User: A tryptophan flanked by prolines sits in a loop of my target, a transglycosylase-like protein with an SLT domain from Halomonas xianhensis.

Target sequence: MSETCEQCFSLKPEQFAAQKKHIGVVGKKITKAVLKSAIASLAITVQSALANPLAGTLFDTTGTEIGVDPLLLYSVALAESANGPGHGSVSPWPWTVRALDQAIYASSKEEAKVQLERLLNESPSVDVGMMQVNTRWNGHRVSHPSELLEPAKALEIGGEILLEAINSAPGDLELGIGRYHTWADEAVARNYGQRILAIYRNIKAAFGDDGGRP

Starting minibinder: MAKEPETPEEWEAQQGLSPELAEILRLLKENSERGPPTDDPDDPAGSTFDRFLNEPIDPDALREFLRRALK

Structure prediction before any mutation:
Amino acid sequence: MSETCEQCFSLKPEQFAAQKKHIGVVGKKITKAVLKSAIASLAITVQSALANPLAGTLFDTTGTEIGVDPLLLYSVALAESANGPGHGSVSPWPWTVRALDQAIYASSKEEAKVQLERLLNESPSVDVGMMQVNTRWNGHRVSHPSELLEPAKALEIGGEILLEAINSAPGDLELGIGRYHTWADEAVARNYGQRILAIYRNIKAAFGDDGGRP
Amino acid sequence: MAKEPETPEEWEAQQGLSPELAEILRLLKENSERGPPTDDPDDPAGSTFDRFLNEPIDPDALREFLRRALK
């Protein structure tokens, strides 16, 4: 009885700490050295295809801090919120709010807050921000749902959810990634995971063979 | 630190994408907005960016598209 509810909540940090300790140490030094070399030869050379095309971005720093592959984090953000027709950007869109039959790509954070409040008056289940974090199932991770309209917070929270999902299926990355989308239906989860991995591989292919493709 | 962006321009600046990645995404978007080429049915209007976000693209075909677009 005393371990049922509170134990599930309080035991998670230990699992995260162990994961972060093993993952975070090595990659930083290599990335730093490569970046320093690249400032002198950033132009269209063979070296322009660095191992991490997101080096120095918010995706890189956030992914590294929480222990998720930055390119995978970016792939999810693209899939969830790359802007629709008529927007100027082809990148994850931080001011995206979506409920069942409405998808809103707001032109500012302030506009998105207005739409978020309106949608929450109609449904407890709203997908918010560039990671499309759901308010019903994950709203407890923030003090207010509008925090998910902040790029850094969205990546932190969405990345934590993604890492939990991946760790739920060790050795089965497709299913693990798919659990970012759904835990209830394995076929649907795997379709989502396949989509995310396709984006991931498309980006790697655009930068040439980075060692992952024959 | 990562200051909260308020406008699309601030967000684009803050992302800090590598010049190479930013150019690739721009080319994919530009191609998707161009409309269908009459003599290339394998690259219909509005499809290249949508395909990139939804399905595997043959790596050789993708790199060939980028070579042509980058001049």

Advisor: Every structure and binding effect here comes from computation, with no laboratory measurement. That tryptophan is the target's Trp93. All mutations are in the binder.

User: In the first round, Leu21Met replaces a helix 2 leucine resting on the target's Leu54, Tyr74 and Phe207. Say whether it raises predicted binding.

Advisor: It doesn't; predicted binding is flat, so the starting design remains the running best. Methionine keeps those partners and adds the target's Pro53, but the pose shifts and other contacts fade, perhaps cancelling any gain.

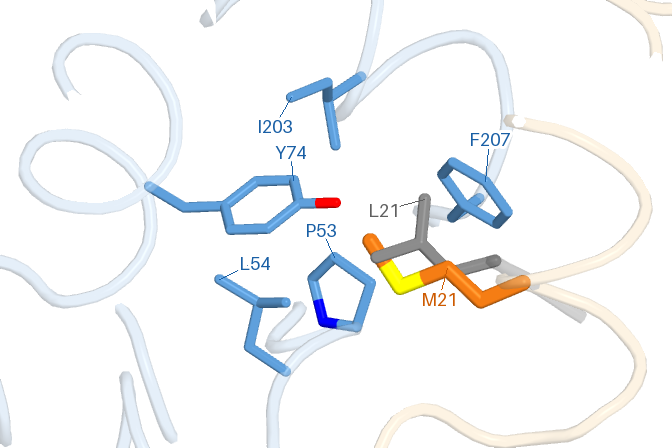
Leu21Met near the target's Pro53, Leu54, Tyr74 and Phe207, with the old side chain gray, the new orange and target residues blue. Dashes in these pictures mark polar contacts in a single prediction; the text counts only contacts that most of the models share.

User: Ser32 in helix 2 and Asp50 in helix 3 have no steady target contact. Do Ser32Gln and Asp50Glu together improve modelled binding?

Advisor: Yes, and both carry forward. Gln32 makes no lasting contact, and Glu50 only grazes the target's Asn83. Elsewhere, the binder's Glu12 gains a hydrogen bond to the target's Ser91. Both new residues favor helices, which may help, but neither can be credited alone.

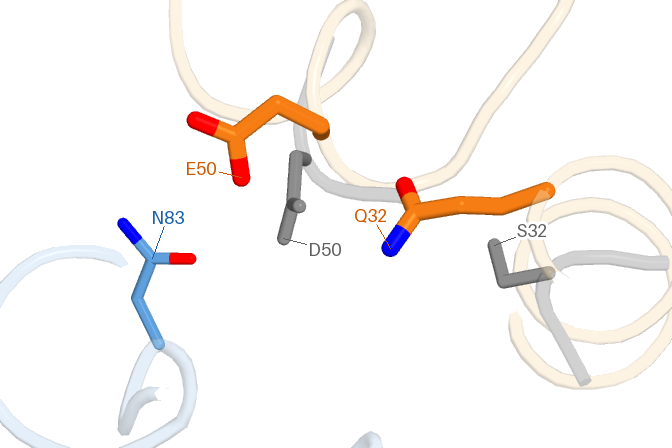
Asp50Glu and Ser32Gln, with the target's Asn83.

User: Leu53 in helix 3 lies against the target's Leu78 and Ile199, and Pro56 in the next loop against Ala198. Which direction does predicted binding move with Leu53Tyr plus Pro56Ile?

Advisor: Steeply downward, with no reliable pose. Tyrosine may crowd the site, or losing proline may loosen the loop.

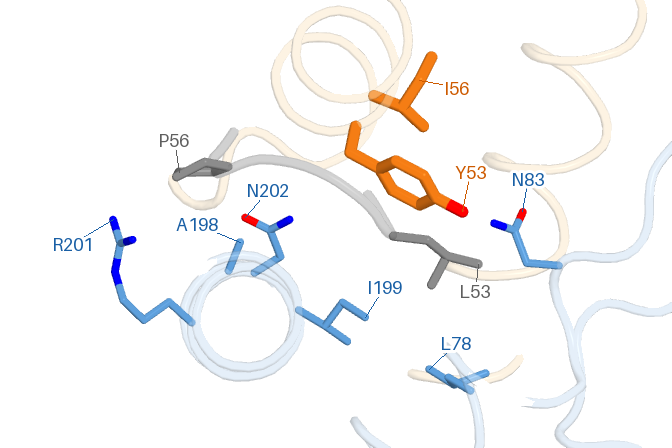
Leu53Tyr and Pro56Ile, overlaid on the earlier pose, near the target's Leu78, Ala198 and Ile199.

User: Beside Leu53, Phe52 contacts the target's Asn202 and Ile203. Is Phe52Met with Leu53Met an improvement over the running best?

Advisor: No, it's a large predicted step backward, and the binder's placement becomes uncertain. Methionines are hydrophobic too, but may be too flexible to reproduce this packing.

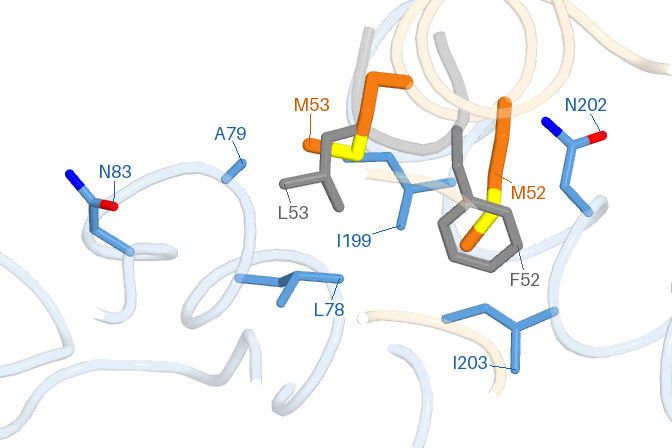
Phe52Met and Leu53Met near the target's Leu78, Ile199, Asn202 and Ile203.

User: Gln15 in helix 1 hydrogen-bonds to the target's Ser91. So if I introduce Gln15Phe, does computed binding go down?

Advisor: Yes, it drops sharply, leaving no trustworthy pose. Phenylalanine cannot make that bond, and its ring may not fit.

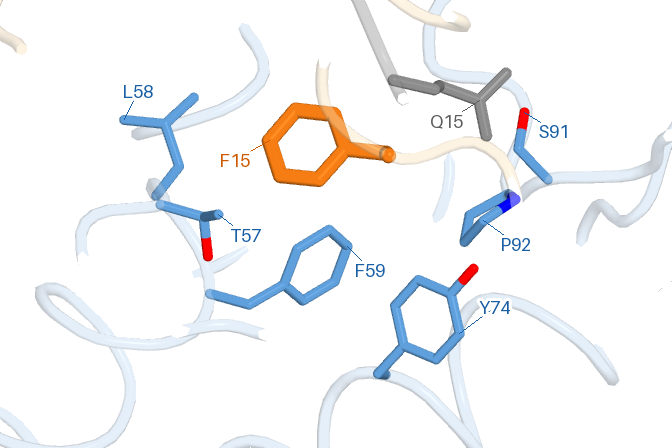
Gln15Phe near the target's Phe59, Ser91 and Pro92.

User: Glu12, in the same helix, also bonds to that serine. Can I order Glu12Thr with Gln15Trp without expecting to lose binding?

Advisor: No, predicted binding falls heavily, and no clear pose emerges. Both hydrogen bonds are at risk, and another ring at position 15 may be too bulky.

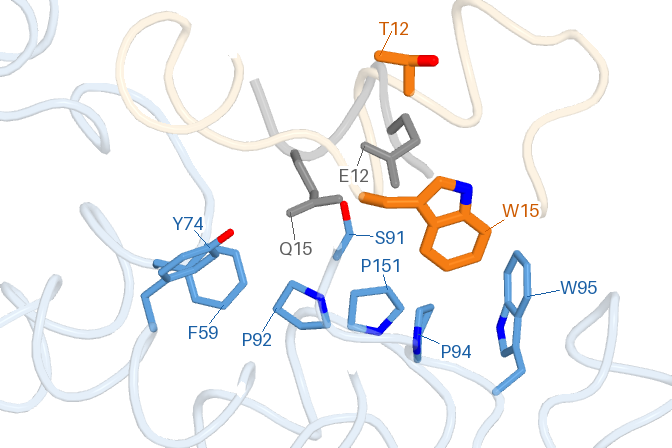
Gln15Trp and Glu12Thr, overlaid on the earlier pose, near the target's Ser91, Pro92 and Pro94.

User: Leu21 now touches the target's Pro53, Tyr74 and Phe207, while Asn54 in helix 3 hydrogen-bonds to Arg195. Say whether Leu21Ile with Asn54Tyr raises predicted binding.

Advisor: It doesn't; it lowers it greatly, and the pose is unresolved. Isoleucine's branching near the backbone could spoil the fit, or tyrosine could forfeit the arginine bond.

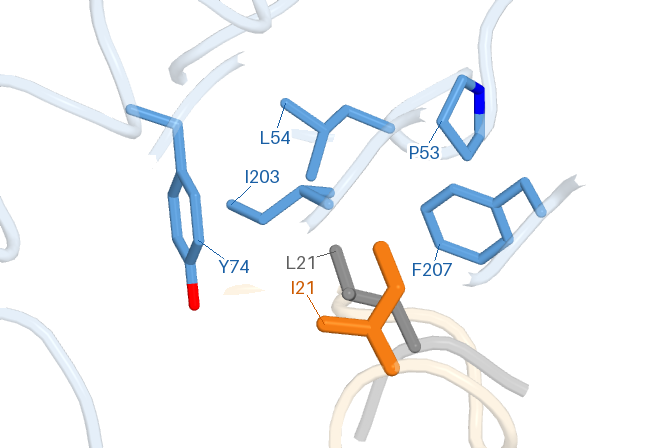
Leu21Ile near the target's Pro53, Tyr74 and Phe207.

User: Glu6, in the opening loop, brushes the target's Trp95, Ser107 and Ser108; Leu53 still rests on Leu78 and Ile199. Does Glu6Leu with Leu53Lys improve modelled binding?

Advisor: No, it makes it far worse, with no dependable pose. A charge against hydrophobic residues is the likelier cause, though Glu6Leu may contribute.

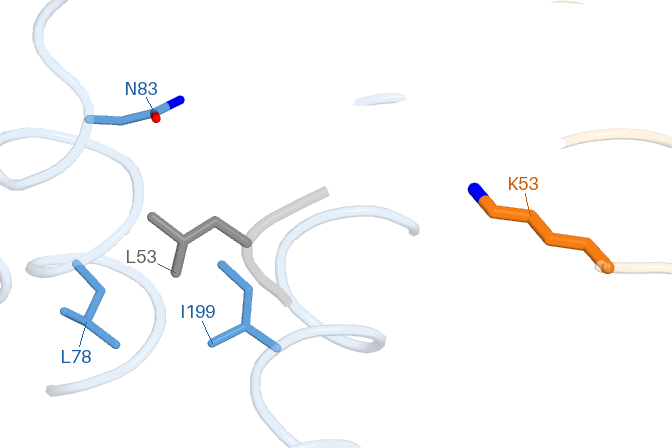
Leu53Lys, overlaid on the earlier pose, near the target's Leu78 and Ile199.

User: Trp11 in helix 1 contacts the target's Phe59, Trp93, Pro94, Met130 and Pro151, and hydrogen-bonds to Pro92's backbone. Which direction does predicted binding move with Trp11Phe?

Advisor: Upward, so it joins the running best. Phe11 sits on the target's Trp93, Pro94 and Trp95, without the hydrogen bond. The pose shifts: the binder's Gln15 reaches the target's Pro94 and Pro151, and the binder's Gly16 forms a backbone hydrogen bond with the target's Leu58. The smaller ring may let its neighbors settle closer.

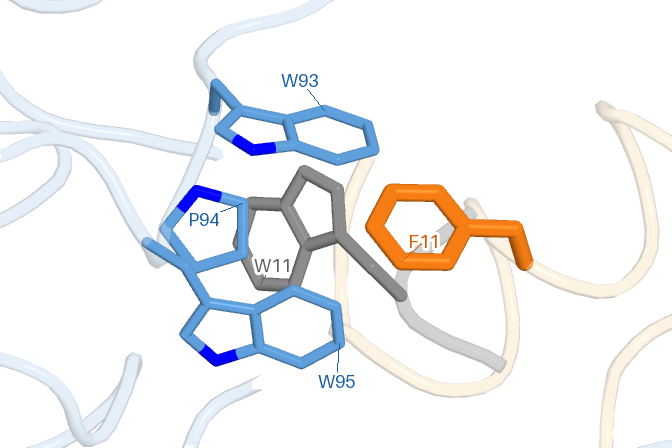
Trp11Phe, with the old binder overlaid on the new pose, beside the target's Trp93, Pro94 and Trp95.

User: Leu53 now rests on the target's Leu78, its backbone bonded to Arg195. Is Leu53Phe an improvement over the running best?

Advisor: No, it's a major predicted setback. The ring keeps those contacts and adds the target's Ala82, Val90 and Ile199, but the binder shifts, and its Gln15 and Leu17 lose packing. This spot seems to need leucine's shape.

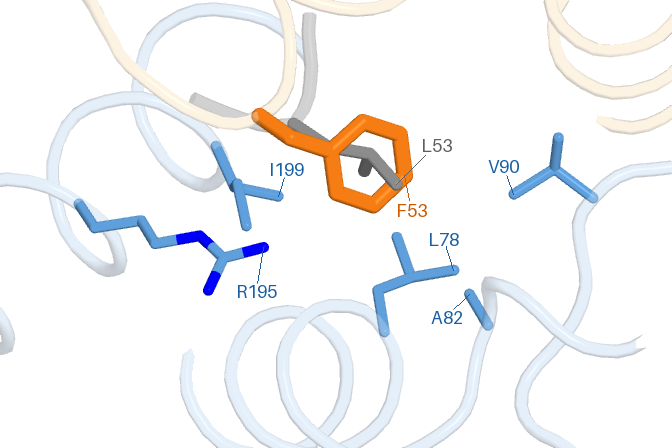
Leu53Phe among the target's Leu78, Ala82, Val90, Arg195 and Ile199.

User: Glu6 now has no steady partner, and Ile24 in helix 2 leans on the target's Phe207. So if I introduce Glu6Arg and Ile24Asn, does computed binding go down?

Advisor: Yes, it plunges, and no convincing pose remains. Polar asparagine probably suits that ring poorly, although the pair's effects can't be separated.

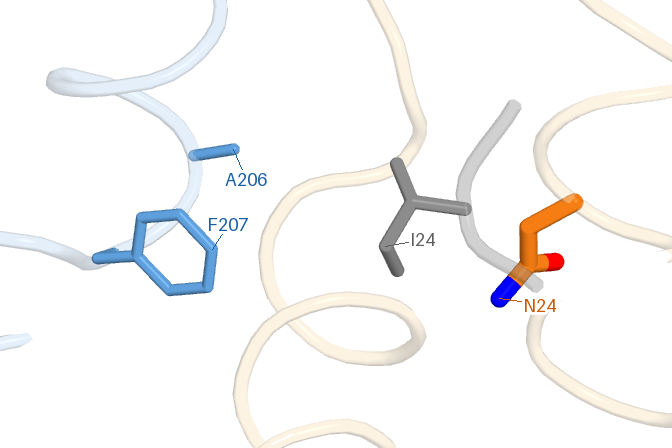
Ile24Asn near the target's Ala206 and Phe207.

User: Phe11 covers the target's Trp93, Pro94 and Trp95; Glu23 in helix 2 has no regular contact. Can I order Phe11Met with Glu23Ala without expecting to lose binding?

Advisor: No, predicted binding drops a long way. The pose moves, and neither new residue holds onto the target. That patch probably wants an aromatic partner, though Glu23Ala isn't ruled out.

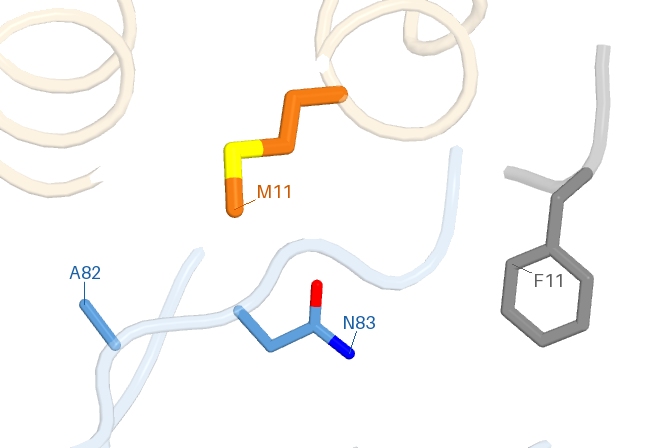
Phe11Met, with the old binder overlaid on the new pose and the target's Ala82 and Asn83 drawn.

User: Leu21 now meets the target's Tyr74, Ile203 and Phe207, and Asn54 still bonds to Arg195. Say whether Leu21Trp with Asn54Gln raises predicted binding.

Advisor: It doesn't; it lowers it severely, with no settled pose. Tryptophan may overfill the space, or the longer glutamine may misplace the hydrogen bond.

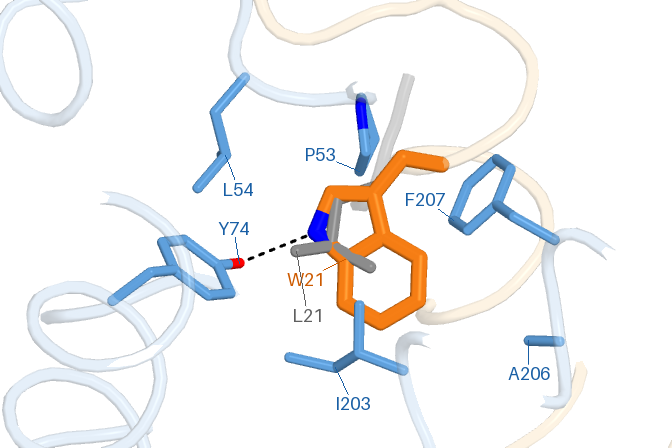
Leu21Trp near the target's Tyr74, Ile203 and Phe207.

User: Glu20 in helix 2 only skims the target's Pro53 and Phe207. Does Glu20Arg improve modelled binding?

Advisor: No, it makes it much worse. Arginine lies against the target's Phe207, but the pose shifts, and the binder's Phe11 and Gln15 lose some packing. Charge reversal may matter, though the contacts don't show why.

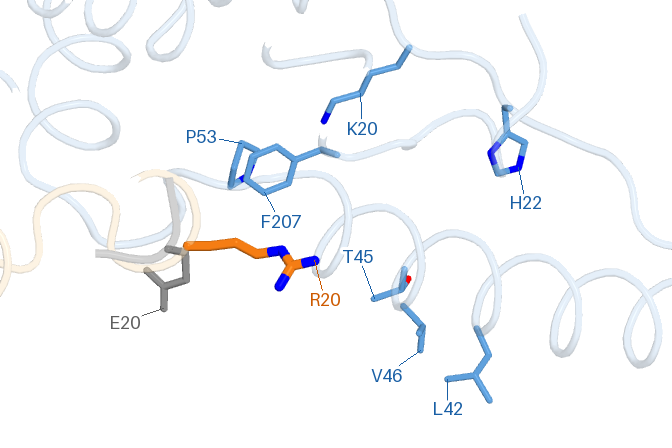
Glu20Arg, with the target's Lys20, Pro53 and Phe207.

User: Glu50 grazes the target's Asn83, while Ile57, in the loop after helix 3, packs and backbone-bonds with Asn202. Which direction does predicted binding move with Glu50Ala plus Ile57Tyr?

Advisor: Far downward, with no credible pose. Tyrosine might distort the loop, but either mutation could be responsible.

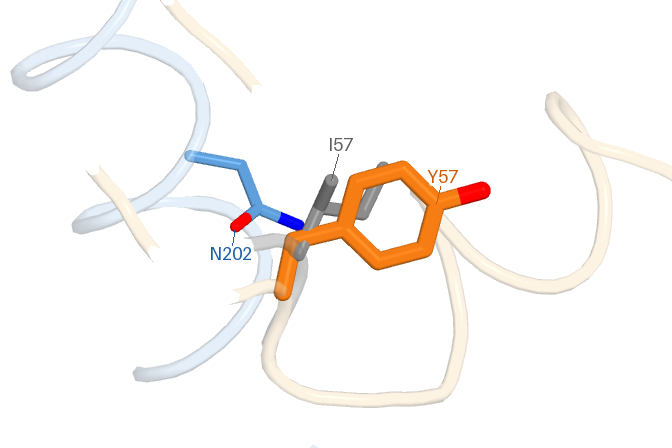
Ile57Tyr beside the target's Asn202.

User: Which design is best overall, and what does this target want?

Advisor: The best carries Trp11Phe, Ser32Gln and Asp50Glu. It is predicted to bind far better than the start, with a confidently modelled interface.

Final sequence: MAKEPETPEEFEAQQGLSPELAEILRLLKENQERGPPTDDPDDPAGSTFERFLNEPIDPDALREFLRRALK

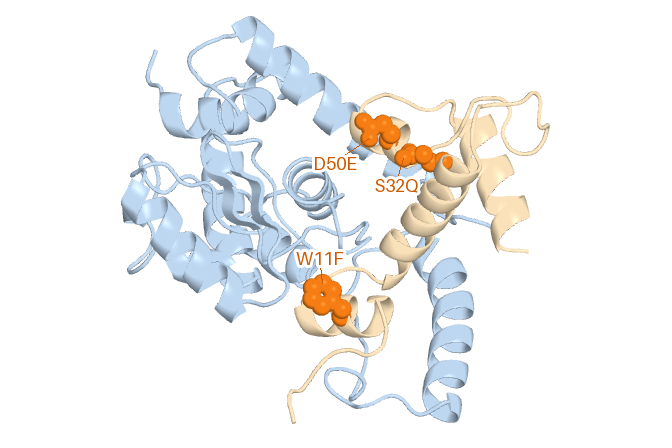
The final complex, target pale blue and binder pale orange, with side chains that differ from the start as orange spheres.

The predictions favor phenylalanine at binder position 11 against the target's Trp93 to Trp95, with Glu12 bonding to the target's Ser91 and glutamine at position 15. Around the target's Phe207, they favor moderate hydrophobic side chains: leucine or methionine at binder position 21, and isoleucine at 24. The binder's Phe52, Leu53, Asn54 and Ile57 are best kept for their packing and hydrogen bonds around the target's Leu78, Arg195 and Asn202.

The clearest things to avoid are phenylalanine at binder positions 15 or 53 and arginine at 20. Extra local contacts, as Leu53Phe suggests, can cost predicted binding when they displace the rest of the binder.